Engineer: The target is a DUF4806 domain-containing protein from Aphidinae: MNTISDLNAFNQKLSEDEIFCHNVINQLTYIGGKHAKAMIKRIMDKLFTNELLQLFSYSGKKGKTKFSDQMICPIIFDAVKKQSKFKNVTQNEMEEVVKYVLA

The starting minibinder is: NPSKAELEARLDALQDILLEDSFRNGGPDPSKLSPEEKLAVRYLSRAIDRLDDATPEERERIVAEAEELIAEIRRAREEARRAAQ

Predicted complex (target, then binder):
Amino acid sequence: MNTISDLNAFNQKLSEDEIFCHNVINQLTYIGGKHAKAMIKRIMDKLFTNELLQLFSYSGKKGKTKFSDQMICPIIFDAVKKQSKFKNVTQNEMEEVVKYVLA
Amino acid sequence: NPSKAELEARLDALQDILLEDSFRNGGPDPSKLSPEEKLAVRYLSRAIDRLDDATPEERERIVAEAEELIAEIRRAREEARRAAQ
């Protein structure tokens, strides 16, 4: 995704279509990774251009758009936790990784 | 001899190739991948994980097998596109 408009349309589709949402989660979980940090970074690198990511901070600081408000954010976390080896990874741990990727 | 990190990057690039049509500008579209392509994405993830415990010779074999698989999938997809014209 290259623009805020792309992301807004995608977030809307996620919220409107439960089957699409489940299929997106399944596709993202197949991307995989050695550990949760690697998986989240890989997913975000595939989903977003650097130009788009620069518009966000996790909590919306410094006049940036809040990434944690985007529907794709919990979908990424769901894809990670669908991996059996990551079922015990906490939401706080995953949030810290997203903050790292956005920095 | 290529490093482990270099071989990981090659396998990650193969995942990008498989996901190319699904991850276009509008974000993921799962309907754009066949079941075979979806399983190949997971296969590549597991191949990356296996590099940690593999010998240098095993690492090169793992990457070569993955490259051959993805080339085969790409040829089949190209054939299907040509047949649809």
């Amino acid at each position: 995704m290259n623009t805020i408009s792309d992301l807004n349309a995608f977030n809307q589709k996620l919220s409107e279509d439960e089957i699409f949402c489940h299929n997106v989660i399944n596709q993202l979980t197949y991307i995989g990774g050695k550990h949760a940090k690697a998986m989240i970074k890989r997913i975000m690198d595939k989903l977003f251009t650097n130009e788009l990511l620069q518009l966000f901070s996790y909590s919306g600081k410094k006049g940036k758009t809040k990434f944690s408000d985007q529907m794709i954010c919990p979908i990424i976390f769901d894809a990670v936790k669908k991996q059996s080896k990551f079922k015990n990874v906490t939401q706080n741990e995953m949030e810290e990784v997203v903050k790292y990727v956005l920095a | 001899n290529p490093s482990k990190a270099e071989l990981e990057a090659r396998l990650d690039a193969l995942q990008d190739i498989l996901l190319e049509d699904s991850f276009r500008n509008g974000g993921p579209d799962p309907s754009k991948l066949s079941p075979e392509e979806k399983l190949a994405v997971r296969y590549l993830s597991r191949a990356i994980d296996r590099l940690d415990d593999a010998t240098p010779e095993e690492r090169e074999r793992i990457v070569a097998e993955a490259e051959e698989l993805i080339a085969e999938i790409r040829r089949a997809r190209e054939e299907a596109r040509r047949a649809a014209q």

Analyst: All structures and binding effects here are computed predictions, not laboratory measurements.

Engineer: Is the binder change Pro30→Ser predicted to be enhancing, neutral or detrimental for affinity?

Analyst: Strongly detrimental. This loop proline rests against the target's Phe20, Asn23 and Val24, and with serine no reliable binding arrangement emerges. In this setting, the loop may depend on proline's rigid, nonpolar ring.

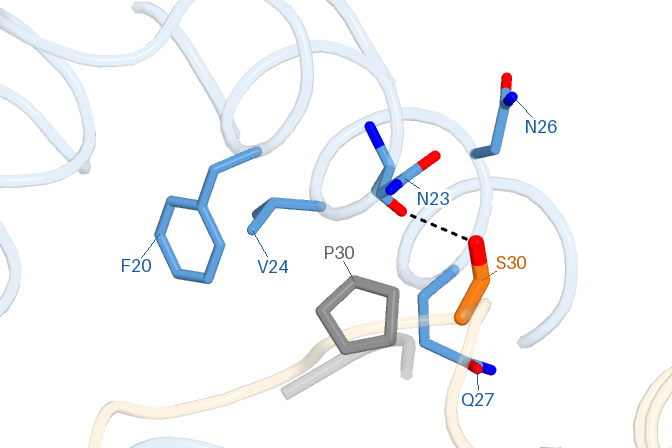
Pro30→Ser near the target's Phe20, Asn23 and Val24, with the old side chain gray, the new one orange and target residues blue. Each close-up shows one of several predicted models, with close polar atoms joined by dashes; only those that persist from model to model count as bonds in the text.

Engineer: How does Asn25→Ser compare with the current lead, still the starting design?

Analyst: It matches the lead closely in predicted affinity and is not kept. Either loop residue only grazes the target's Met1, Asn2 and Asp6, so little seems at stake.

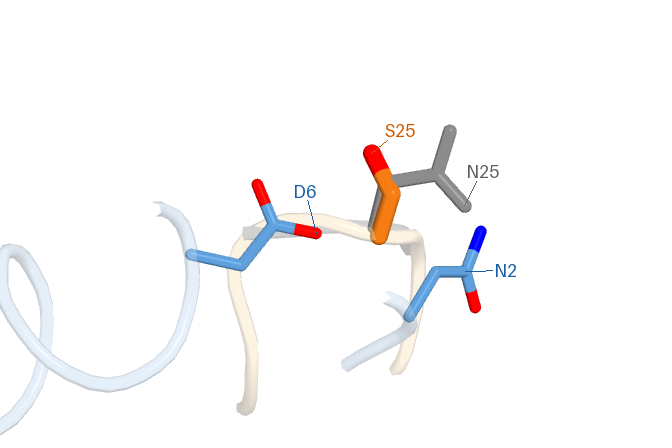
Asn25→Ser near the target's Asn2 and Asp6.

Engineer: What does Val41→Ala do to recognition of the target?

Analyst: Predicted recognition suffers badly. Valine, in helix 2, lies against the target's Tyr30 and Ile31, while alanine reaches only Tyr30. The binder's Leu19 and Lys38 lose packing too, suggesting that valine's bulk supports the surrounding nonpolar cluster.

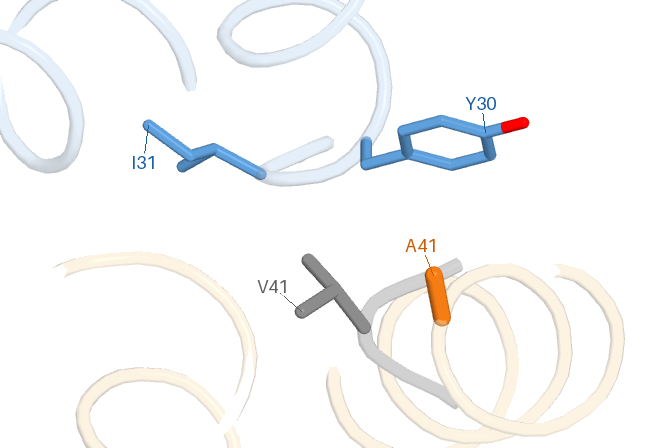
Val41→Ala beside the target's Tyr30 and Ile31.

Engineer: Would Leu19→Phe leave binding unaffected?

Analyst: No, predicted binding drops sharply. Phenylalanine keeps leucine's contacts from helix 1 to the target's Gln27, Ile31 and Lys46. However, the binder's Lys38, Val41 and Ser45 lose contacts with the target's Tyr30 or Ile31, so the larger ring may push helix 2 away.

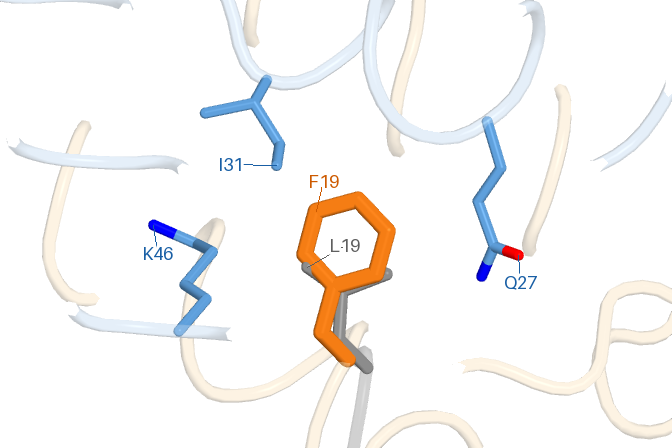
Leu19→Phe among the target's Gln27, Ile31 and Lys46.

Engineer: Would Gly27→Met be preferred over the current lead?

Analyst: No, the lead is predicted to bind far better. Methionine settles against the target's Met1 and Phe10, which the loop glycine only skims. But the binder's Asp12 and Gln15 lose contacts with the target's Lys46, and its Val41 leaves the target's Ile31. Gains at the edge apparently cost more central contacts.

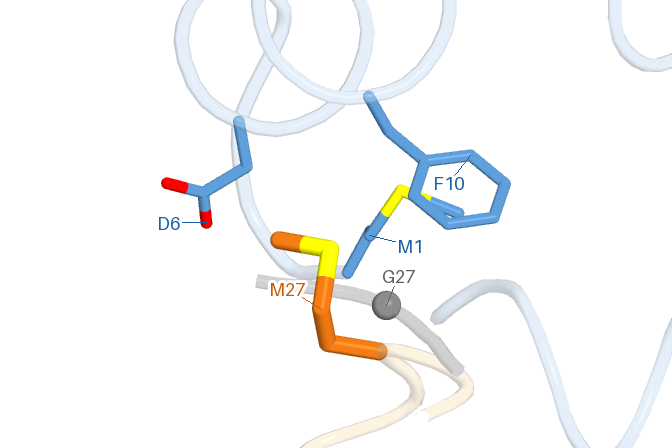
Gly27→Met near the target's Met1, Asp6 and Phe10.

Engineer: How would you classify the effect of Asp52→Asn on affinity?

Analyst: Detrimental, in the prediction. Aspartate, in helix 2, forms a salt bridge with the target's Lys34, whereas neutral asparagine hardly reaches it. The binder's Val41 also slips off the target's Ile31. With shapes so similar, the lost charge is the likely cause.

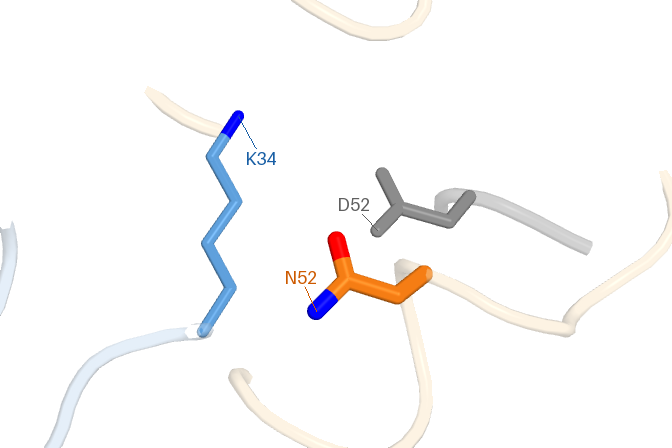
Asp52→Asn beside the target's Lys34.

Engineer: How does Lys4→Leu + Pro30→Gly compare with the lead?

Analyst: Its predicted affinity falls far short, and its placement is uncertain. Leucine removes a like charge from helix 1 near the target's Lys34, while glycine removes the ring that meets the target's Phe20, Asn23 and Val24. A looser loop is plausible, but neither change is isolated.

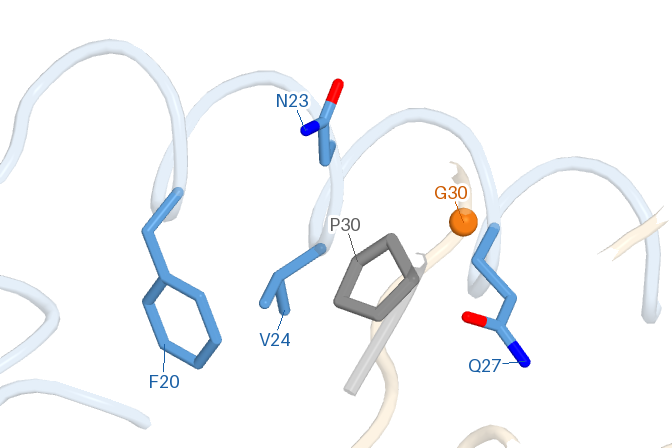
Pro30→Gly near the target's Phe20, Asn23 and Val24.

Engineer: How does Asp16→Ser affect recognition?

Analyst: Predicted recognition improves, and this becomes the current lead. In helix 1, a salt bridge to the target's Lys46 gives way to a hydrogen bond. The contacts alone don't explain the gain, though with the binder's Asp12 nearby, a second buried acid may cost more than it returns.

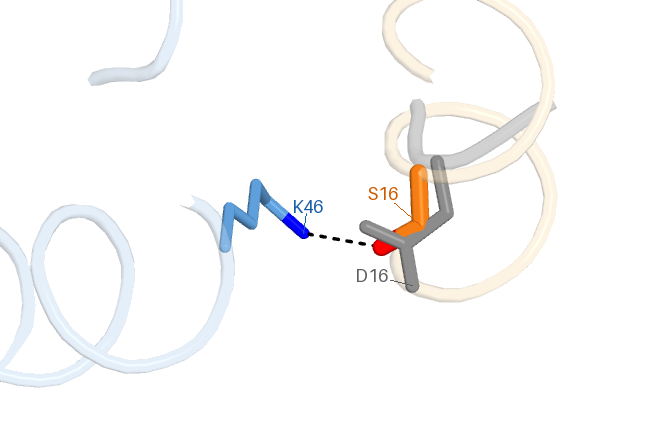
Asp16→Ser beside the target's Lys46.

Engineer: Is it true that Leu19→Ser + Lys38→Ser leaves binding unaffected?

Analyst: No, predicted binding plunges, with no dependable placement. Leucine covers the target's Gln27, Ile31 and Lys46, and lysine, in helix 2, lies along the target's Tyr30. Small serines probably leave that surface uncovered, though their effects can't be separated.

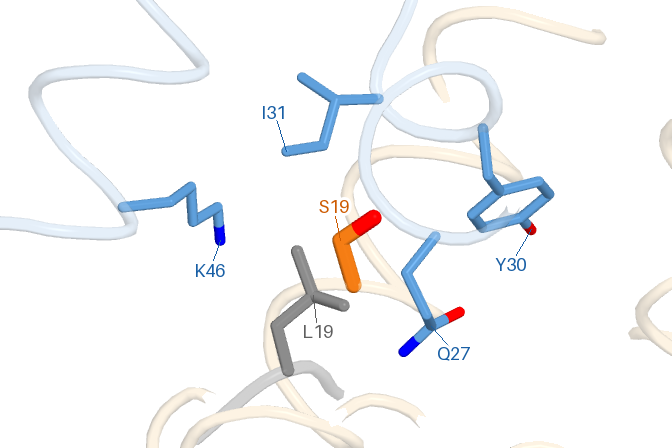
Leu19→Ser among the target's Gln27, Ile31 and Lys46.

Engineer: With Ser16 now in the binder, would Pro30→Ser be preferred?

Analyst: No, the lead is expected to bind far better. Serine rests against the target's Gln27 and hydrogen-bonds to it through the backbone. That apparently fails to replace proline's contacts with the target's Phe20, Asn23 and Val24.

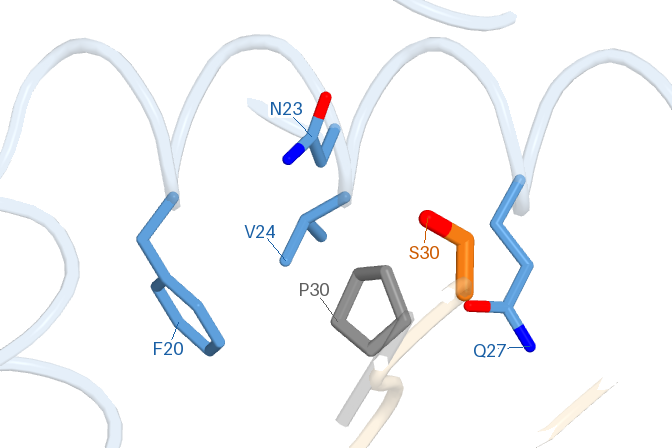
Pro30→Ser near the target's Phe20, Asn23, Val24 and Gln27.

Engineer: Is Lys38→Asn enhancing, neutral or detrimental?

Analyst: Enhancing, by prediction, so it joins Ser16 in the lead. Asparagine keeps lysine's contact with the target's Tyr30 and adds a hydrogen bond to the target's Gln27. Its short amide seems well placed to serve both.

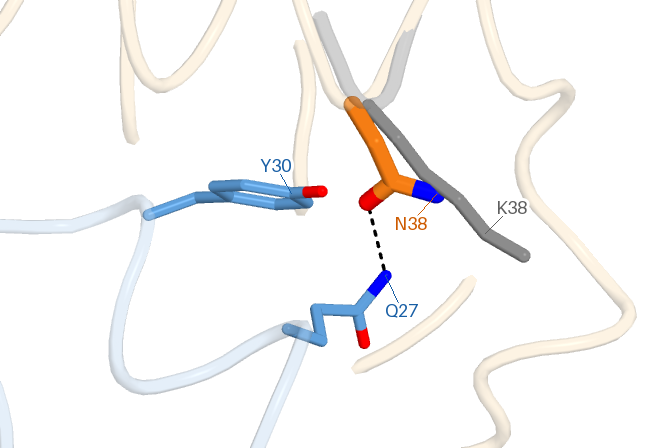
Lys38→Asn beside the target's Gln27 and Tyr30.

Engineer: Where does Leu18→Thr + Pro30→Ser stand against that lead?

Analyst: It outperforms the lead in predicted affinity, and both changes are carried forward. Binder position 18, in helix 1, has no consistent target contact before or after. Serine gives up proline's packing, but now hydrogen-bonds to the backbone of the target's Asn23 through both its backbone and its side chain, and rests on the target's Gln27. The binder's Pro28 also moves onto the target's Gln27 and Leu28, which the binder's Phe23 releases. Since Pro30→Ser fares badly earlier, this rearrangement may depend on the binder's Thr18, Asn38 or both.

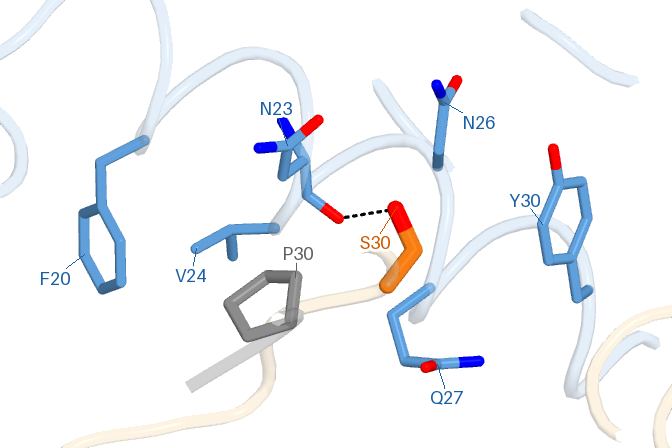
Pro30→Ser near the target's Phe20, Asn23 and Gln27.

Engineer: What does Ser30→Gly do to recognition?

Analyst: Predicted recognition suffers greatly, and the complex becomes uncertain. Glycine lacks the hydroxyl that bonds to the backbone of the target's Asn23, and its flexibility may unsettle the loop.

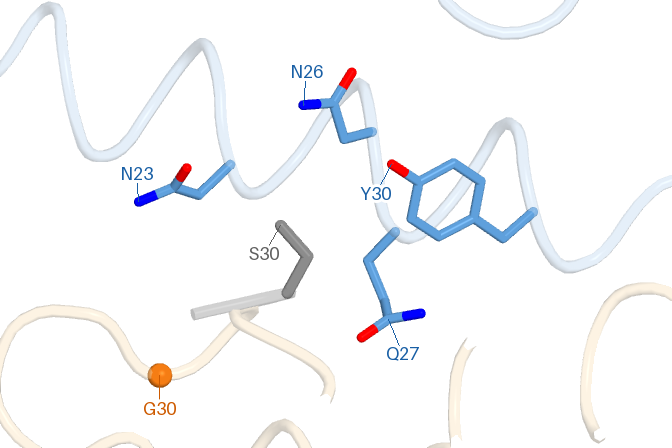
Ser30→Gly, overlaid on the earlier design's pose, near the target's Asn23 and Gln27.

Engineer: Would binding be unaffected by Ser22→Asp?

Analyst: No, predicted binding falls steeply, without a reliable arrangement. This helix 1 serine nestles against the target's Gln27 and hydrogen-bonds to it. Aspartate is larger and charged, probably a poor fit in so crowded a spot.

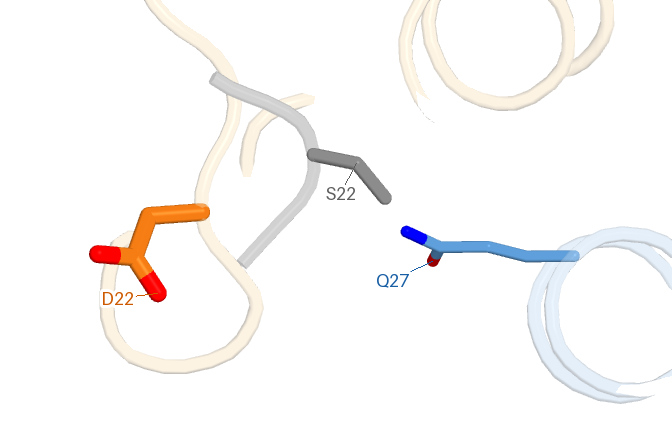
Ser22→Asp beside the target's Gln27.

Engineer: Would Asp29→Asn + Asn38→Ser be preferred for engaging the target?

Analyst: No, predictions strongly favor the lead and cannot place the variant with confidence. The loop aspartate touches the target's Phe20, while the lead's Asn38 engages the target's Gln27 and Tyr30. Serine may be too short to do that, but either change could be responsible.

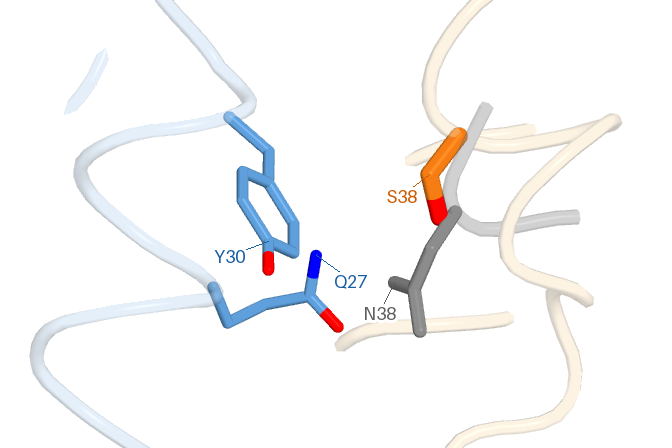
Asn38→Ser, overlaid on the earlier design's pose, near the target's Gln27 and Tyr30.

Engineer: How would you classify Arg42→Ile in the binder?

Analyst: Strongly detrimental to predicted affinity, with no clear placement. This helix 2 arginine lies against the target's Tyr30. Short, branched isoleucine may be unable to cover the ring as a long arginine can.

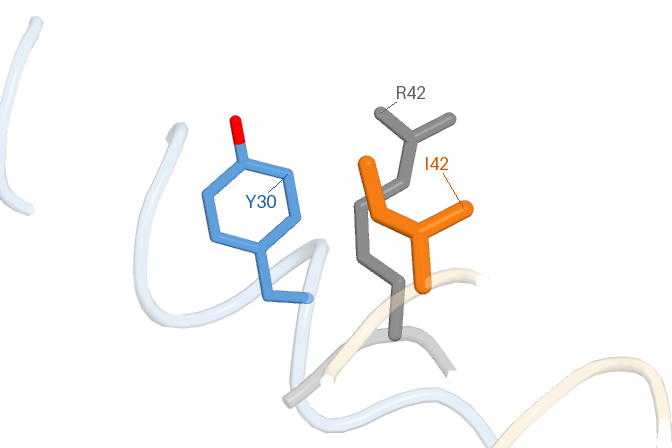
The binder's Arg42→Ile beside the target's Tyr30.

Engineer: How does Asp12→Glu compare with the current lead?

Analyst: It falls far short in predicted affinity, and its position is unresolved. Aspartate, in helix 1, forms a salt bridge with the target's Lys46. Glutamate keeps the charge, so its extra length is the likely problem.

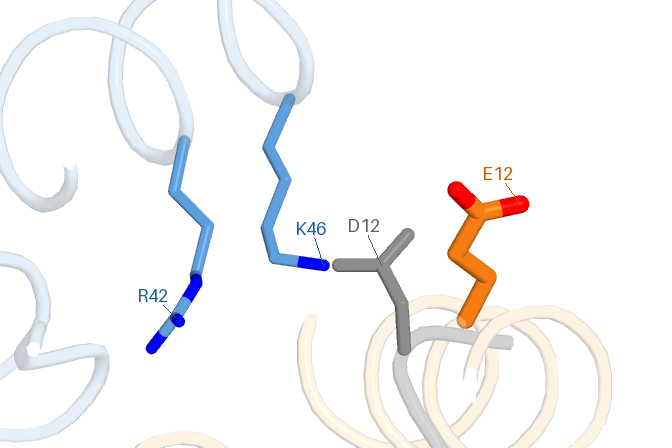
Asp12→Glu, overlaid on the earlier design's pose, near the target's Arg42 and Lys46.

Engineer: How does Asp29→Asn alone affect recognition?

Analyst: Predicted recognition suffers severely, again without a trustworthy arrangement. Aspartate's contact with the target's Phe20 doesn't explain why its charge should matter. This change alone could account for the paired result, leaving Asn38→Ser unjudged.

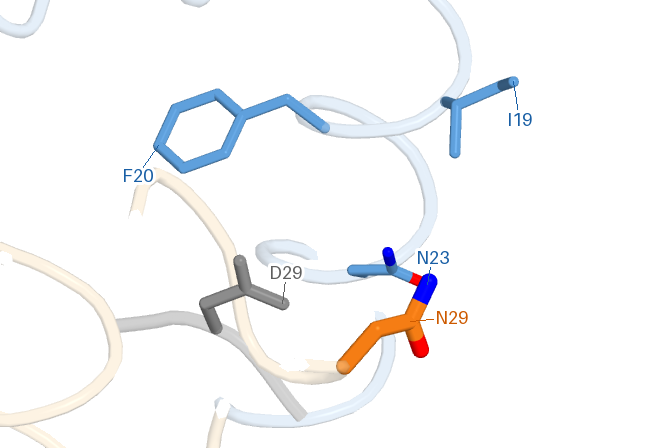
Asp29→Asn near the target's Ile19, Phe20 and Asn23.

Engineer: Which design is best overall?

Analyst: The one carrying Asp16→Ser + Leu18→Thr + Pro30→Ser + Lys38→Asn. It is predicted to bind far better than the start, with a confidently modelled interface. Its sequence is: NPSKAELEARLDALQSITLEDSFRNGGPDSSKLSPEENLAVRYLSRAIDRLDDATPEERERIVAEAEELIAEIRRAREEARRAAQ

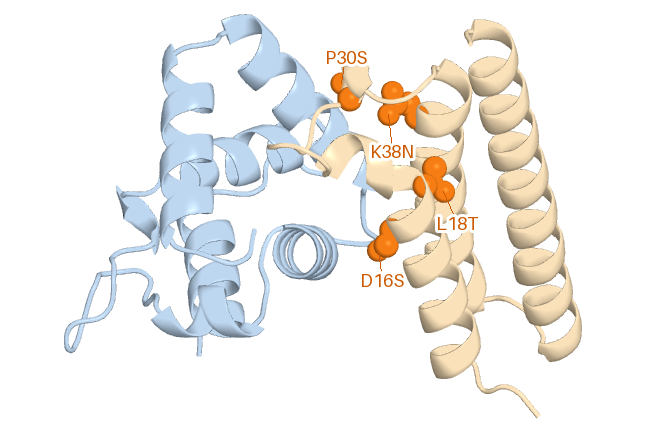
The final complex, with the target pale blue, the binder pale orange and side chains that differ from the start as orange spheres.

Engineer: What does this target want from a binder?

Analyst: The predictions favor close-fitting cover over the target's Tyr30 and Ile31, from the binder's Leu19, Val41 and Arg42, with its Gln15 and Ser45 hydrogen-bonding to the target's backbone. The binder's Phe23 and Pro28 extend the nonpolar contact to the target's Leu47.

Around that core, they favor compact, neutral hydrogen bonders: the binder's Ser22 and Asn38 for the target's Gln27, and its Ser16 for the target's Lys46. Aspartates at binder positions 12 and 52 pair with the target's Lys46 and Lys34. In the binder's loop, Asp29 is preferred, and Ser30 wins over proline only alongside Thr18 and Asn38.

They disfavor extra bulk at binder positions 12, 19 and 27, shorter side chains at 41 and 42, an acid at 22, glycine at 30, and removing the charge at 29 or 52.